Side-chain changes in an antibody Fv against a bacterial cytoplasmic protein

Target sequence: MIVGVARAELSLPGARGLKDKRRLVKSLVERAQHRFRVSAAEIDHHDTWRRAAVGFACVSTSTRHAHEILSEIAGFVERQDEIVLMDFQVEIR

Starting Fv: VH: EVQLQQSGPELVKPGASVKISCKTSGYNITHYFMYWVKQSLGKSLEWIGGNSALTGFTTYKQFFKGKATLTVDKSSSTAYMELRSLTSEDSAVYYCARTDFGTGGTFAFWGQGTSVTVSS VL: DIVMTQSQKFMSTSVGDRVSVTCKSSQNINNYLAWYQQKPGQSPKALIYSASNRFSGVPDHFTGSGSGTDFTLTISNVQSADLAEYFCQQSFDDVSTFGGGTKLEIK

Predicted structure:
């Protein structure tokens, strides 16, 4: 059993408050879960409205497949309009 | 163990270009962004920018746009920074650096540094 | 850009002393603050992330504290090996910035 994990560090320069940030992050998380069939959640920066961290996890039988899923997620996050990807970190377990 | 091995010292003339390499080992270069930092005499550390080997995403501090170009060769696990139109103000030690998982934007791993000296 | 200020450029101390290196940011950066040690002729070495968390292998006589705009690196029971320059770094913004450094000299 292979577990792929990723951490996306995000800036939200267009967010106008904590409520607005939560809406943007929730939308991102839900769309990622639906599109990639992965576990995803906001995992840090909960009280900072210009920042978010989102975690992703997938289960696979191959390291290559897990890496491919996380790579597609990175591209998806990078293309979001109101969110700036600051850093993206991957570990395969 | 994670290692970042940089290319050797450069002595160059004004107006020339230099390309610094940062060869990675001990991890998959696509798993983390590579960042670059400048340290010149009389100045602190300056963040230059970062580059994703995974997506090709590149970001620069505004001052370094047009001065620095960040690239990655995934097949050789090597990141590069090219500095162009060199002046004496570009004389510095340049580092490649990487964050670690879950430690924020802190650079846990550093190359040994590449000294660039621009003189006539 | 967020300006990081280390008001003391030089500090002189003796082995066994307690010393505090300060860092102030030009705006609230919550706890997105790191501390680095740089010995002569070496690359920086990360000591502290998120204002107060030590990296693995960092001696426990290094303690990070503070949040918001005022941050402190405390070195208790200073050793001769602590002769170095110390830098703070903010990672709150997508463009990171560093303090000017504080050189610790051992008498």

The site on this bacterial cytoplasmic protein centres on a strand running from Val84 to Arg93. VH meets that strand, the helix carrying His67, Ser71, Ala74 and Glu78, and another strand around Arg7, while VL reaches His45, Thr48 and Arg51. Antibody residues are labelled VH or VL and numbered sequentially along each chain; unlabelled residues are the target's. All structures and effects on binding here are computed predictions, not measurements.

The starting Fv is the initial working design. Combining VH Y32D with VL Y32V sharply decreases predicted affinity. VH Tyr32 lies against Gln89 and hydrogen bonds to Glu91, while VL Tyr32 rests on His45 and hydrogen bonds to it and Thr48. Neither shorter replacement keeps a stable contact, and the Fv settles in a different pose. Either loss could be responsible.

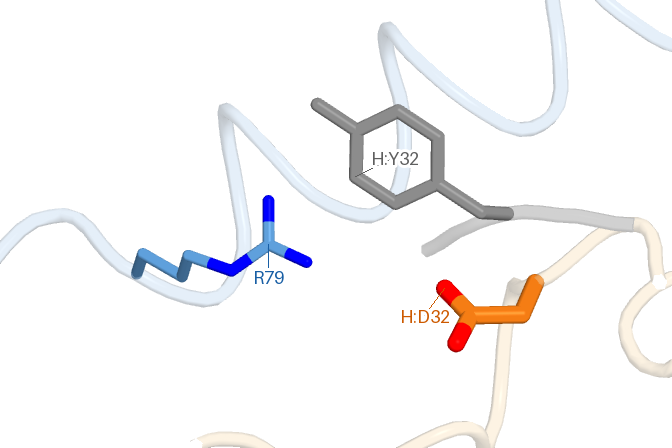
VH Y32D near target Arg79, with the old binder laid onto the new pose, the old side chain gray, the new one orange and the target blue. Dashes in these pictures mark polar contacts in a single prediction; the text follows the consensus of the predictions, so the two can differ.

VH F33I alone is predicted to weaken binding. In CDR-H1, VH Phe33 spreads over Leu85, Asp87 and Phe88, whereas isoleucine reaches only Asp87. VH Phe101 picks up Val90, but the smaller, branched side chain probably leaves too much of the central strand uncovered.

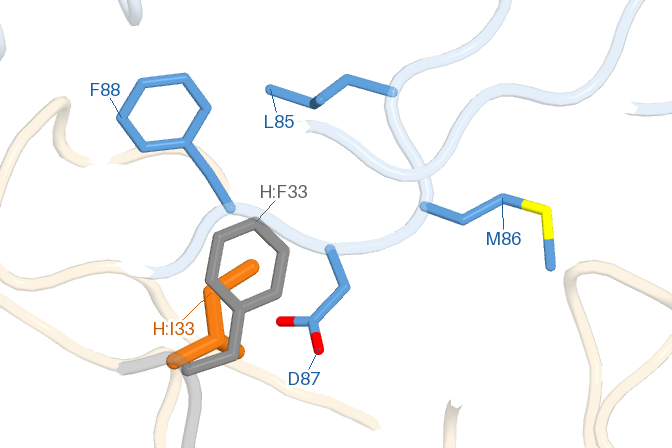
VH F33I with target Leu85, Met86, Asp87 and Phe88.

With VH F33L and VH Y35R together, computed binding goes down steeply. Leucine, like isoleucine, retains only Asp87. The arginine keeps the hydrogen bond that VH Tyr35 makes to the Met86 backbone and replaces the one to Asp87 with a salt bridge. Elsewhere, VH Tyr32 loses Glu91 and VH Phe101 loses Val5. The new charge pair does not rescue this combination, though its own effect is not isolated.

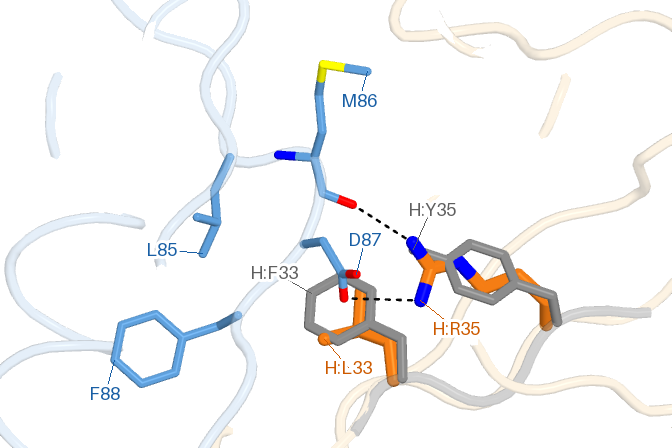
VH F33L and VH Y35R with target Leu85, Met86, Asp87 and Phe88.

The pairing of VH Y35N and VH G104F is predicted to be strongly deleterious. The complex cannot be placed reliably, so there are no new contacts to interpret. Asparagine may be too short to reach Met86 and Asp87 as VH Tyr35 does. A ring may also fit poorly in CDR-H3, where VH Gly104 only grazes Glu9, Asp87 and Gln89.

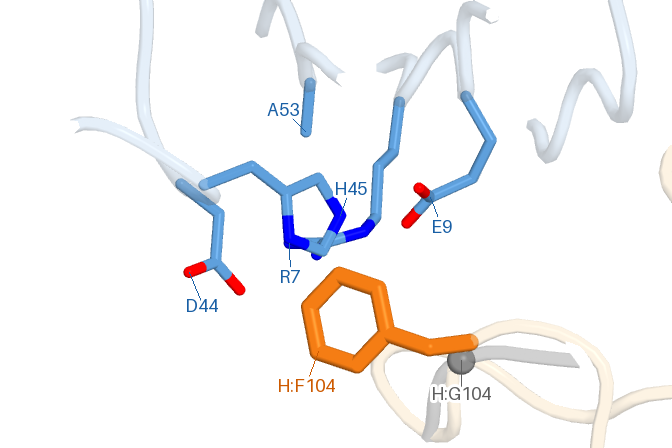
VH G104F laid onto the earlier pose, with target Arg7, Glu9, Asp44, His45 and Ala53.

A design carrying VH Y32L and VH G104N underperforms badly in silico. Again no dependable binding mode emerges. Leucine lacks the hydroxyl that VH Tyr32 offers Glu91, and replacing the glycine could restrict the shape of CDR-H3, but these remain untested explanations.

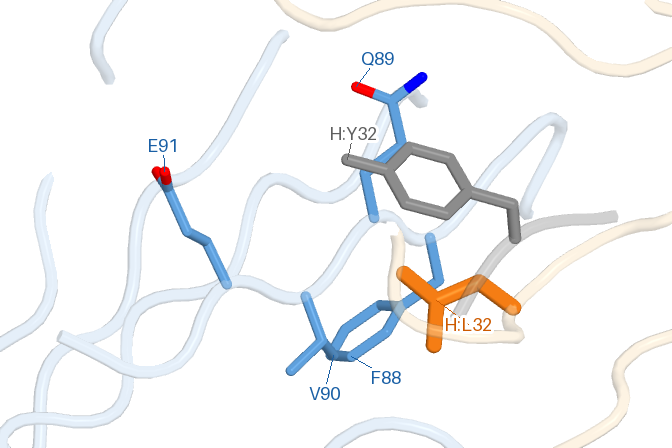
VH Y32L with target Phe88, Gln89, Val90 and Glu91.

Predicted affinity increases with VL F92L. In CDR-L3, VL Phe92 sits against Thr48, with a backbone hydrogen bond to Arg51. Leucine instead lies along Arg50 and Arg51, plausibly fitting the nonpolar stems of these arginines better than a rigid ring. VH shifts too: VH His31 gains hydrogen bonds to His67 and the Val90 backbone, and VH Phe33 adds Met86. Hydrogen bonds from VH Thr30 to His67, VH Tyr32 to Glu91 and VH Tyr35 to Asp87 drop out. This becomes the working design.

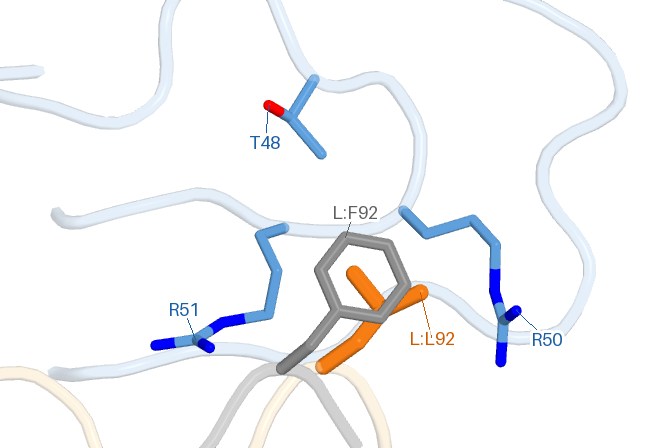
VL F92L with target Thr48, Arg50 and Arg51.

VL Y32E brings a large fall in predicted affinity. In CDR-L1, VL Tyr32 now nestles among His45, Thr48 and Arg51, hydrogen bonding to the histidine and threonine. Glutamate keeps the His45 bond and forms a salt bridge with Arg51, but gives up Thr48 and the packing on His45. VH Leu54 also loses a backbone hydrogen bond to Ser71. In this design the salt bridge apparently fails to offset those losses.

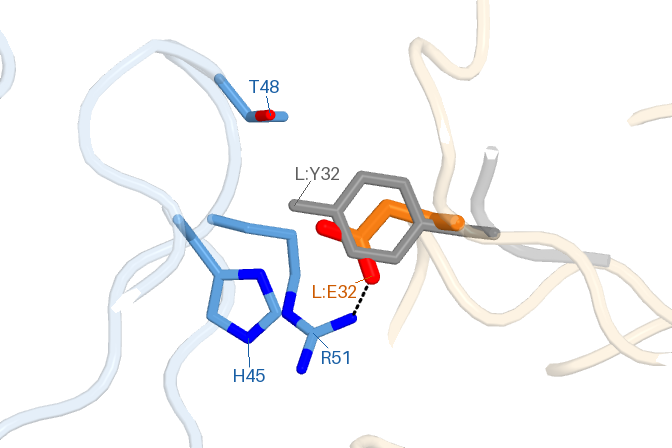
VL Y32E with target His45, Thr48 and Arg51.

Introducing VH T30Y with VL N30R is predicted to be deleterious. VH position 30 merely brushes His67 before and after. VL Arg30 exchanges the asparagine's hydrogen bond to Thr48 for packing on Asp47 and Thr48 and a salt bridge to Asp47. Meanwhile, hydrogen bonds from VH His31 to the Val90 backbone and from the VH Phe33 backbone to Asp87 disappear. A gain at the rim may be coming at the expense of the central strand.

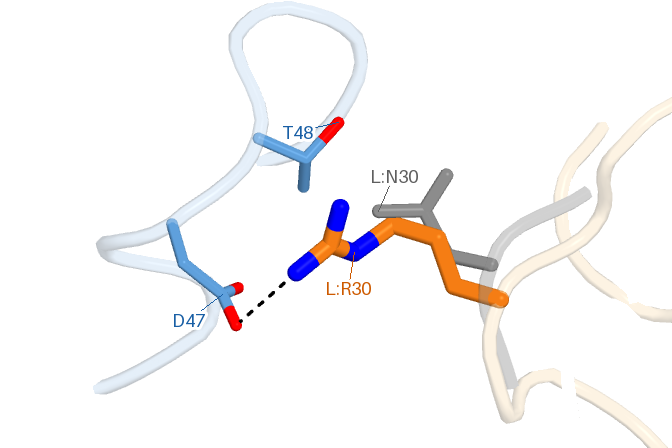
VL N30R with target Asp47 and Thr48.

VH Y32L plus VH Y35W is predicted to weaken binding greatly. VH Leu32 contacts Phe88 rather than Gln89. Tryptophan leans on Met86 but does not make the tyrosine's hydrogen bond to its backbone. VH Phe33 loses Met86 and its backbone bond to Asp87, and VL Tyr32 loses its bond to Thr48, suggesting that the Fv is displaced along the site.

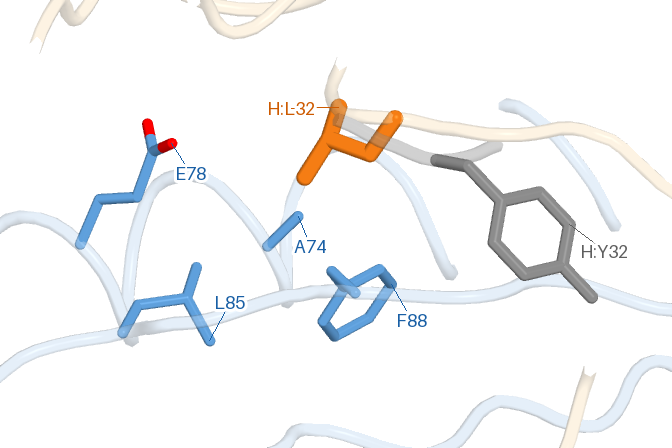
VH Y32L, with the old binder laid onto the new pose, beside target Ala74, Glu78, Leu85 and Phe88.

When VH Y32L is paired with VL D94P, computed binding goes down. Here leucine stays on Gln89, and proline extends the Val84 contact of VL Asp94 to Ser11 and Met86. Other contacts appear, including a hydrogen bond from VH Ser52 to Glu78. However, VH His31 loses its hydrogen bonding to the Val90 backbone, and the VH Phe33 backbone lets go of Asp87. These bonds along the strand may matter more than the added packing.

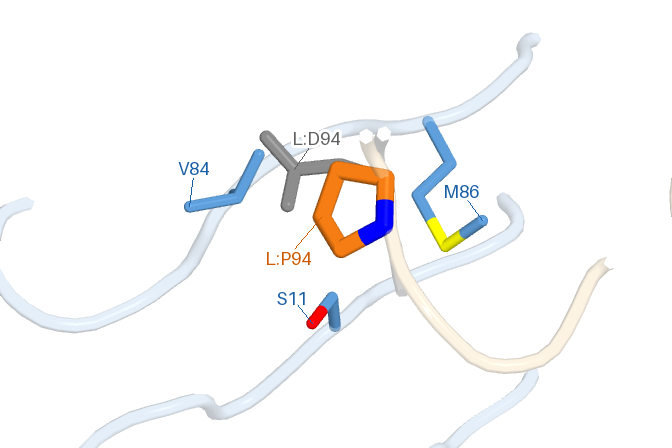
VL D94P with target Ser11, Val84 and Met86.

Changing CDR-H3 with VH F101I and VH G104L decreases predicted affinity. Isoleucine keeps Arg7 and Gln89 but misses Glu91, which VH Phe101 also covers. Leucine only skims His45, much as the glycine skims Arg51. The backbones of VH Asp100 and VH Gly102 both stop hydrogen bonding to Gln89, and VL Tyr32 loses its bond to Thr48. One or both changes probably disturb how the loop wraps around Gln89.

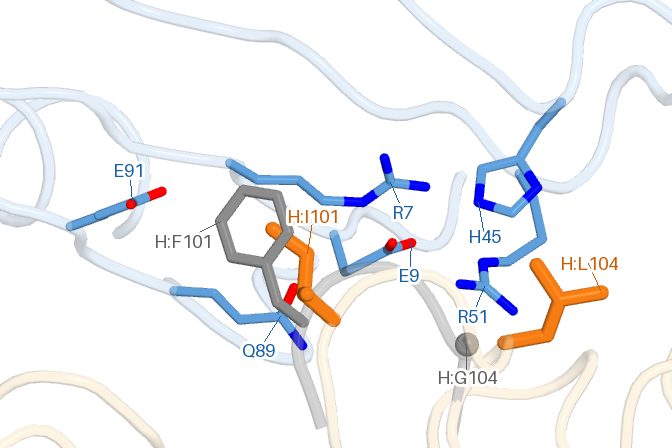
VH F101I and VH G104L with target Arg7, Glu9, His45, Arg51, Gln89 and Glu91.

The design with VH F57S and VL D94E outperforms the working design in silico. In CDR-H2, VH Phe57 presses a nonpolar ring against Glu78, whereas serine hydrogen bonds to it, a more natural match for a carboxylate. VL Glu94, one carbon longer than aspartate, keeps Val84 and also reaches Met86. Either could account for the gain, and both join VL F92L in the working design.

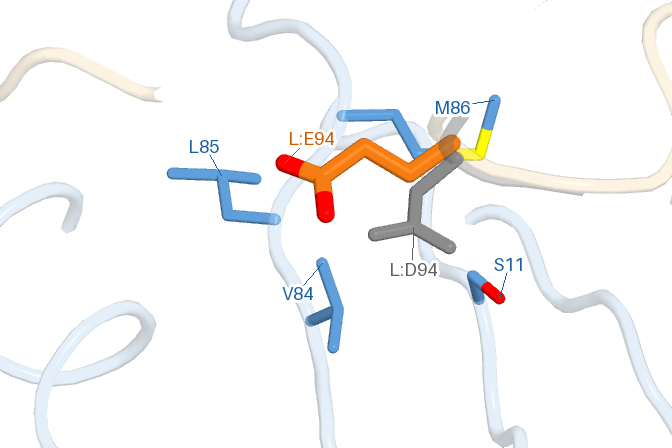
VL D94E with target Ser11, Val84, Leu85 and Met86.

VL Y32D is predicted to be roughly neutral. Aspartate trades all the tyrosine's contacts with His45, Thr48 and Arg51 for a salt bridge to Arg51. VH Tyr32 regains Glu91, and VH Phe101 returns to Val5 and Ala6, which may compensate. The local contacts do not explain why aspartate fares so differently from glutamate, and the two are tested in different backgrounds. The working design keeps VL Tyr32.

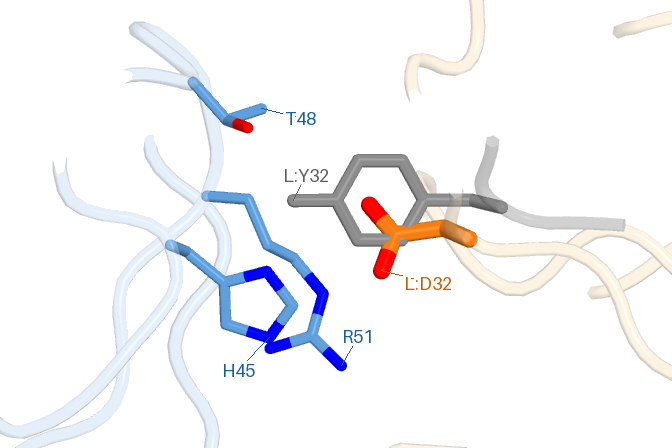
VL Y32D with target His45, Thr48 and Arg51.

Making VH L54I and VH G105P together is predicted to strengthen binding. Isoleucine occupies the same spot on Ser71 and Phe88 as leucine. Proline packs against Glu9, where VH Gly105 has no lasting contact, and may also stiffen CDR-H3. VH Tyr32 and VH Tyr35 recover their hydrogen bonds to Glu91 and Asp87, and VH Thr99 settles on Asp87, although the VH Phe33 backbone bond to that residue is lost. The proline makes the more visible difference, but neither change is tested alone. Both are carried forward.

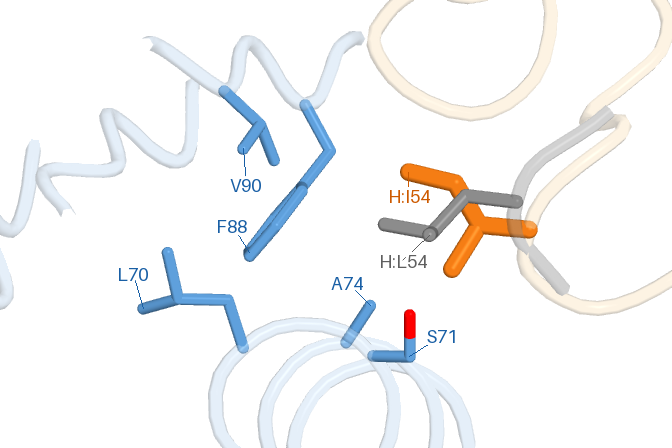
VH L54I with target Leu70, Ser71, Ala74, Phe88 and Val90.

With VL N30L and VL L92I, computed binding is essentially unchanged. VL Leu30 rests on Thr48 instead of hydrogen bonding to it, and VL Ile92 holds Arg50 but not Arg51. VL Tyr32 loses its bond to Thr48, while the VL Asn28 backbone gains one to Arg50. The exchanges seem to balance, and neither change is adopted.

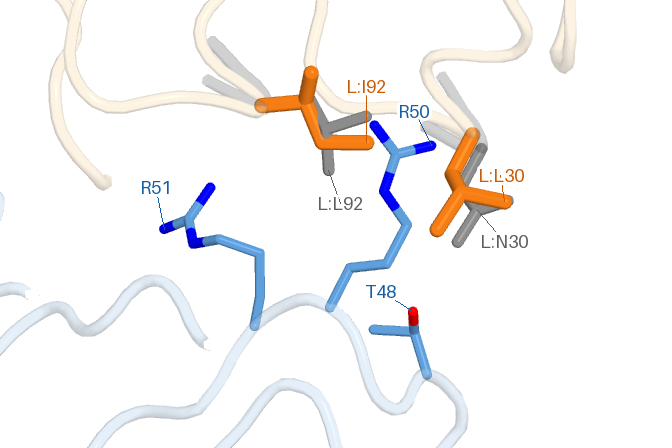
VL L92I and VL N30L with target Thr48, Arg50 and Arg51.

The best design overall carries VH L54I, F57S and G105P with VL F92L and D94E. Its predicted affinity is far above that of the starting Fv, and its interface is modelled with confidence.

Final Fv: VH: EVQLQQSGPELVKPGASVKISCKTSGYNITHYFMYWVKQSLGKSLEWIGGNSAITGSTTYKQFFKGKATLTVDKSSSTAYMELRSLTSEDSAVYYCARTDFGTGPTFAFWGQGTSVTVSS VL: DIVMTQSQKFMSTSVGDRVSVTCKSSQNINNYLAWYQQKPGQSPKALIYSASNRFSGVPDHFTGSGSGTDFTLTISNVQSADLAEYFCQQSLDEVSTFGGGTKLEIK

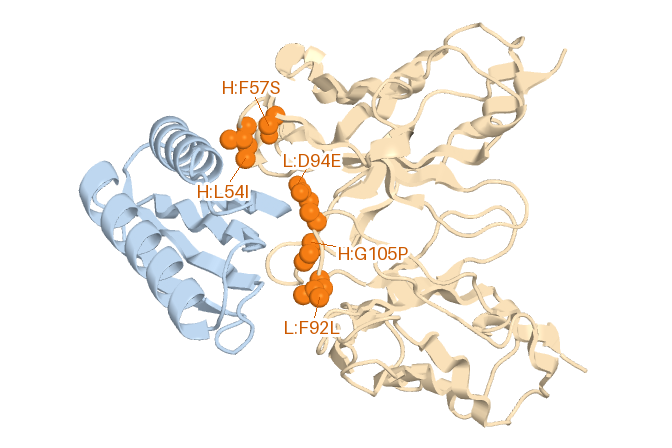
The whole final complex, with the target pale blue, the binder pale orange and side chains that differ from the start as orange spheres.

The predictions favor a binder that holds the strand from Leu85 to Glu91 with aromatic side chains and backbone hydrogen bonds. VH Phe33 covers Leu85 through Phe88, and has the clearest individual support. VH Tyr35 bonds to Met86 and Asp87, VH Tyr32 and VH Phe101 meet Gln89 and Glu91, and VH His31 pairs with the Val90 backbone. VH Thr99 and the CDR-H3 backbone supply further hydrogen bonds around Gln89.

Around that core, the favored pattern is small hydroxyl side chains at VH 55 and 57 for Glu78, an aliphatic one at VH 54 against Ser71 and Phe88, and proline at VH 105 beside Glu9. VL does well in the models with leucine at 92 along Arg50 and Arg51, aspartate at 93 pairing with Arg50, and glutamate at 94 reaching Met86. Tyrosine at VL 32 suits His45 and Thr48, though aspartate is tolerated in one background.

The predictions argue against shrinking VH Phe33. Every design that replaces VH Tyr32, VH Tyr35, VH Phe101 or VH Gly104 also has lower computed binding, although always alongside a second change. A new salt bridge is not enough reason to keep a change, since no design that introduces one through a changed side chain improves predicted affinity.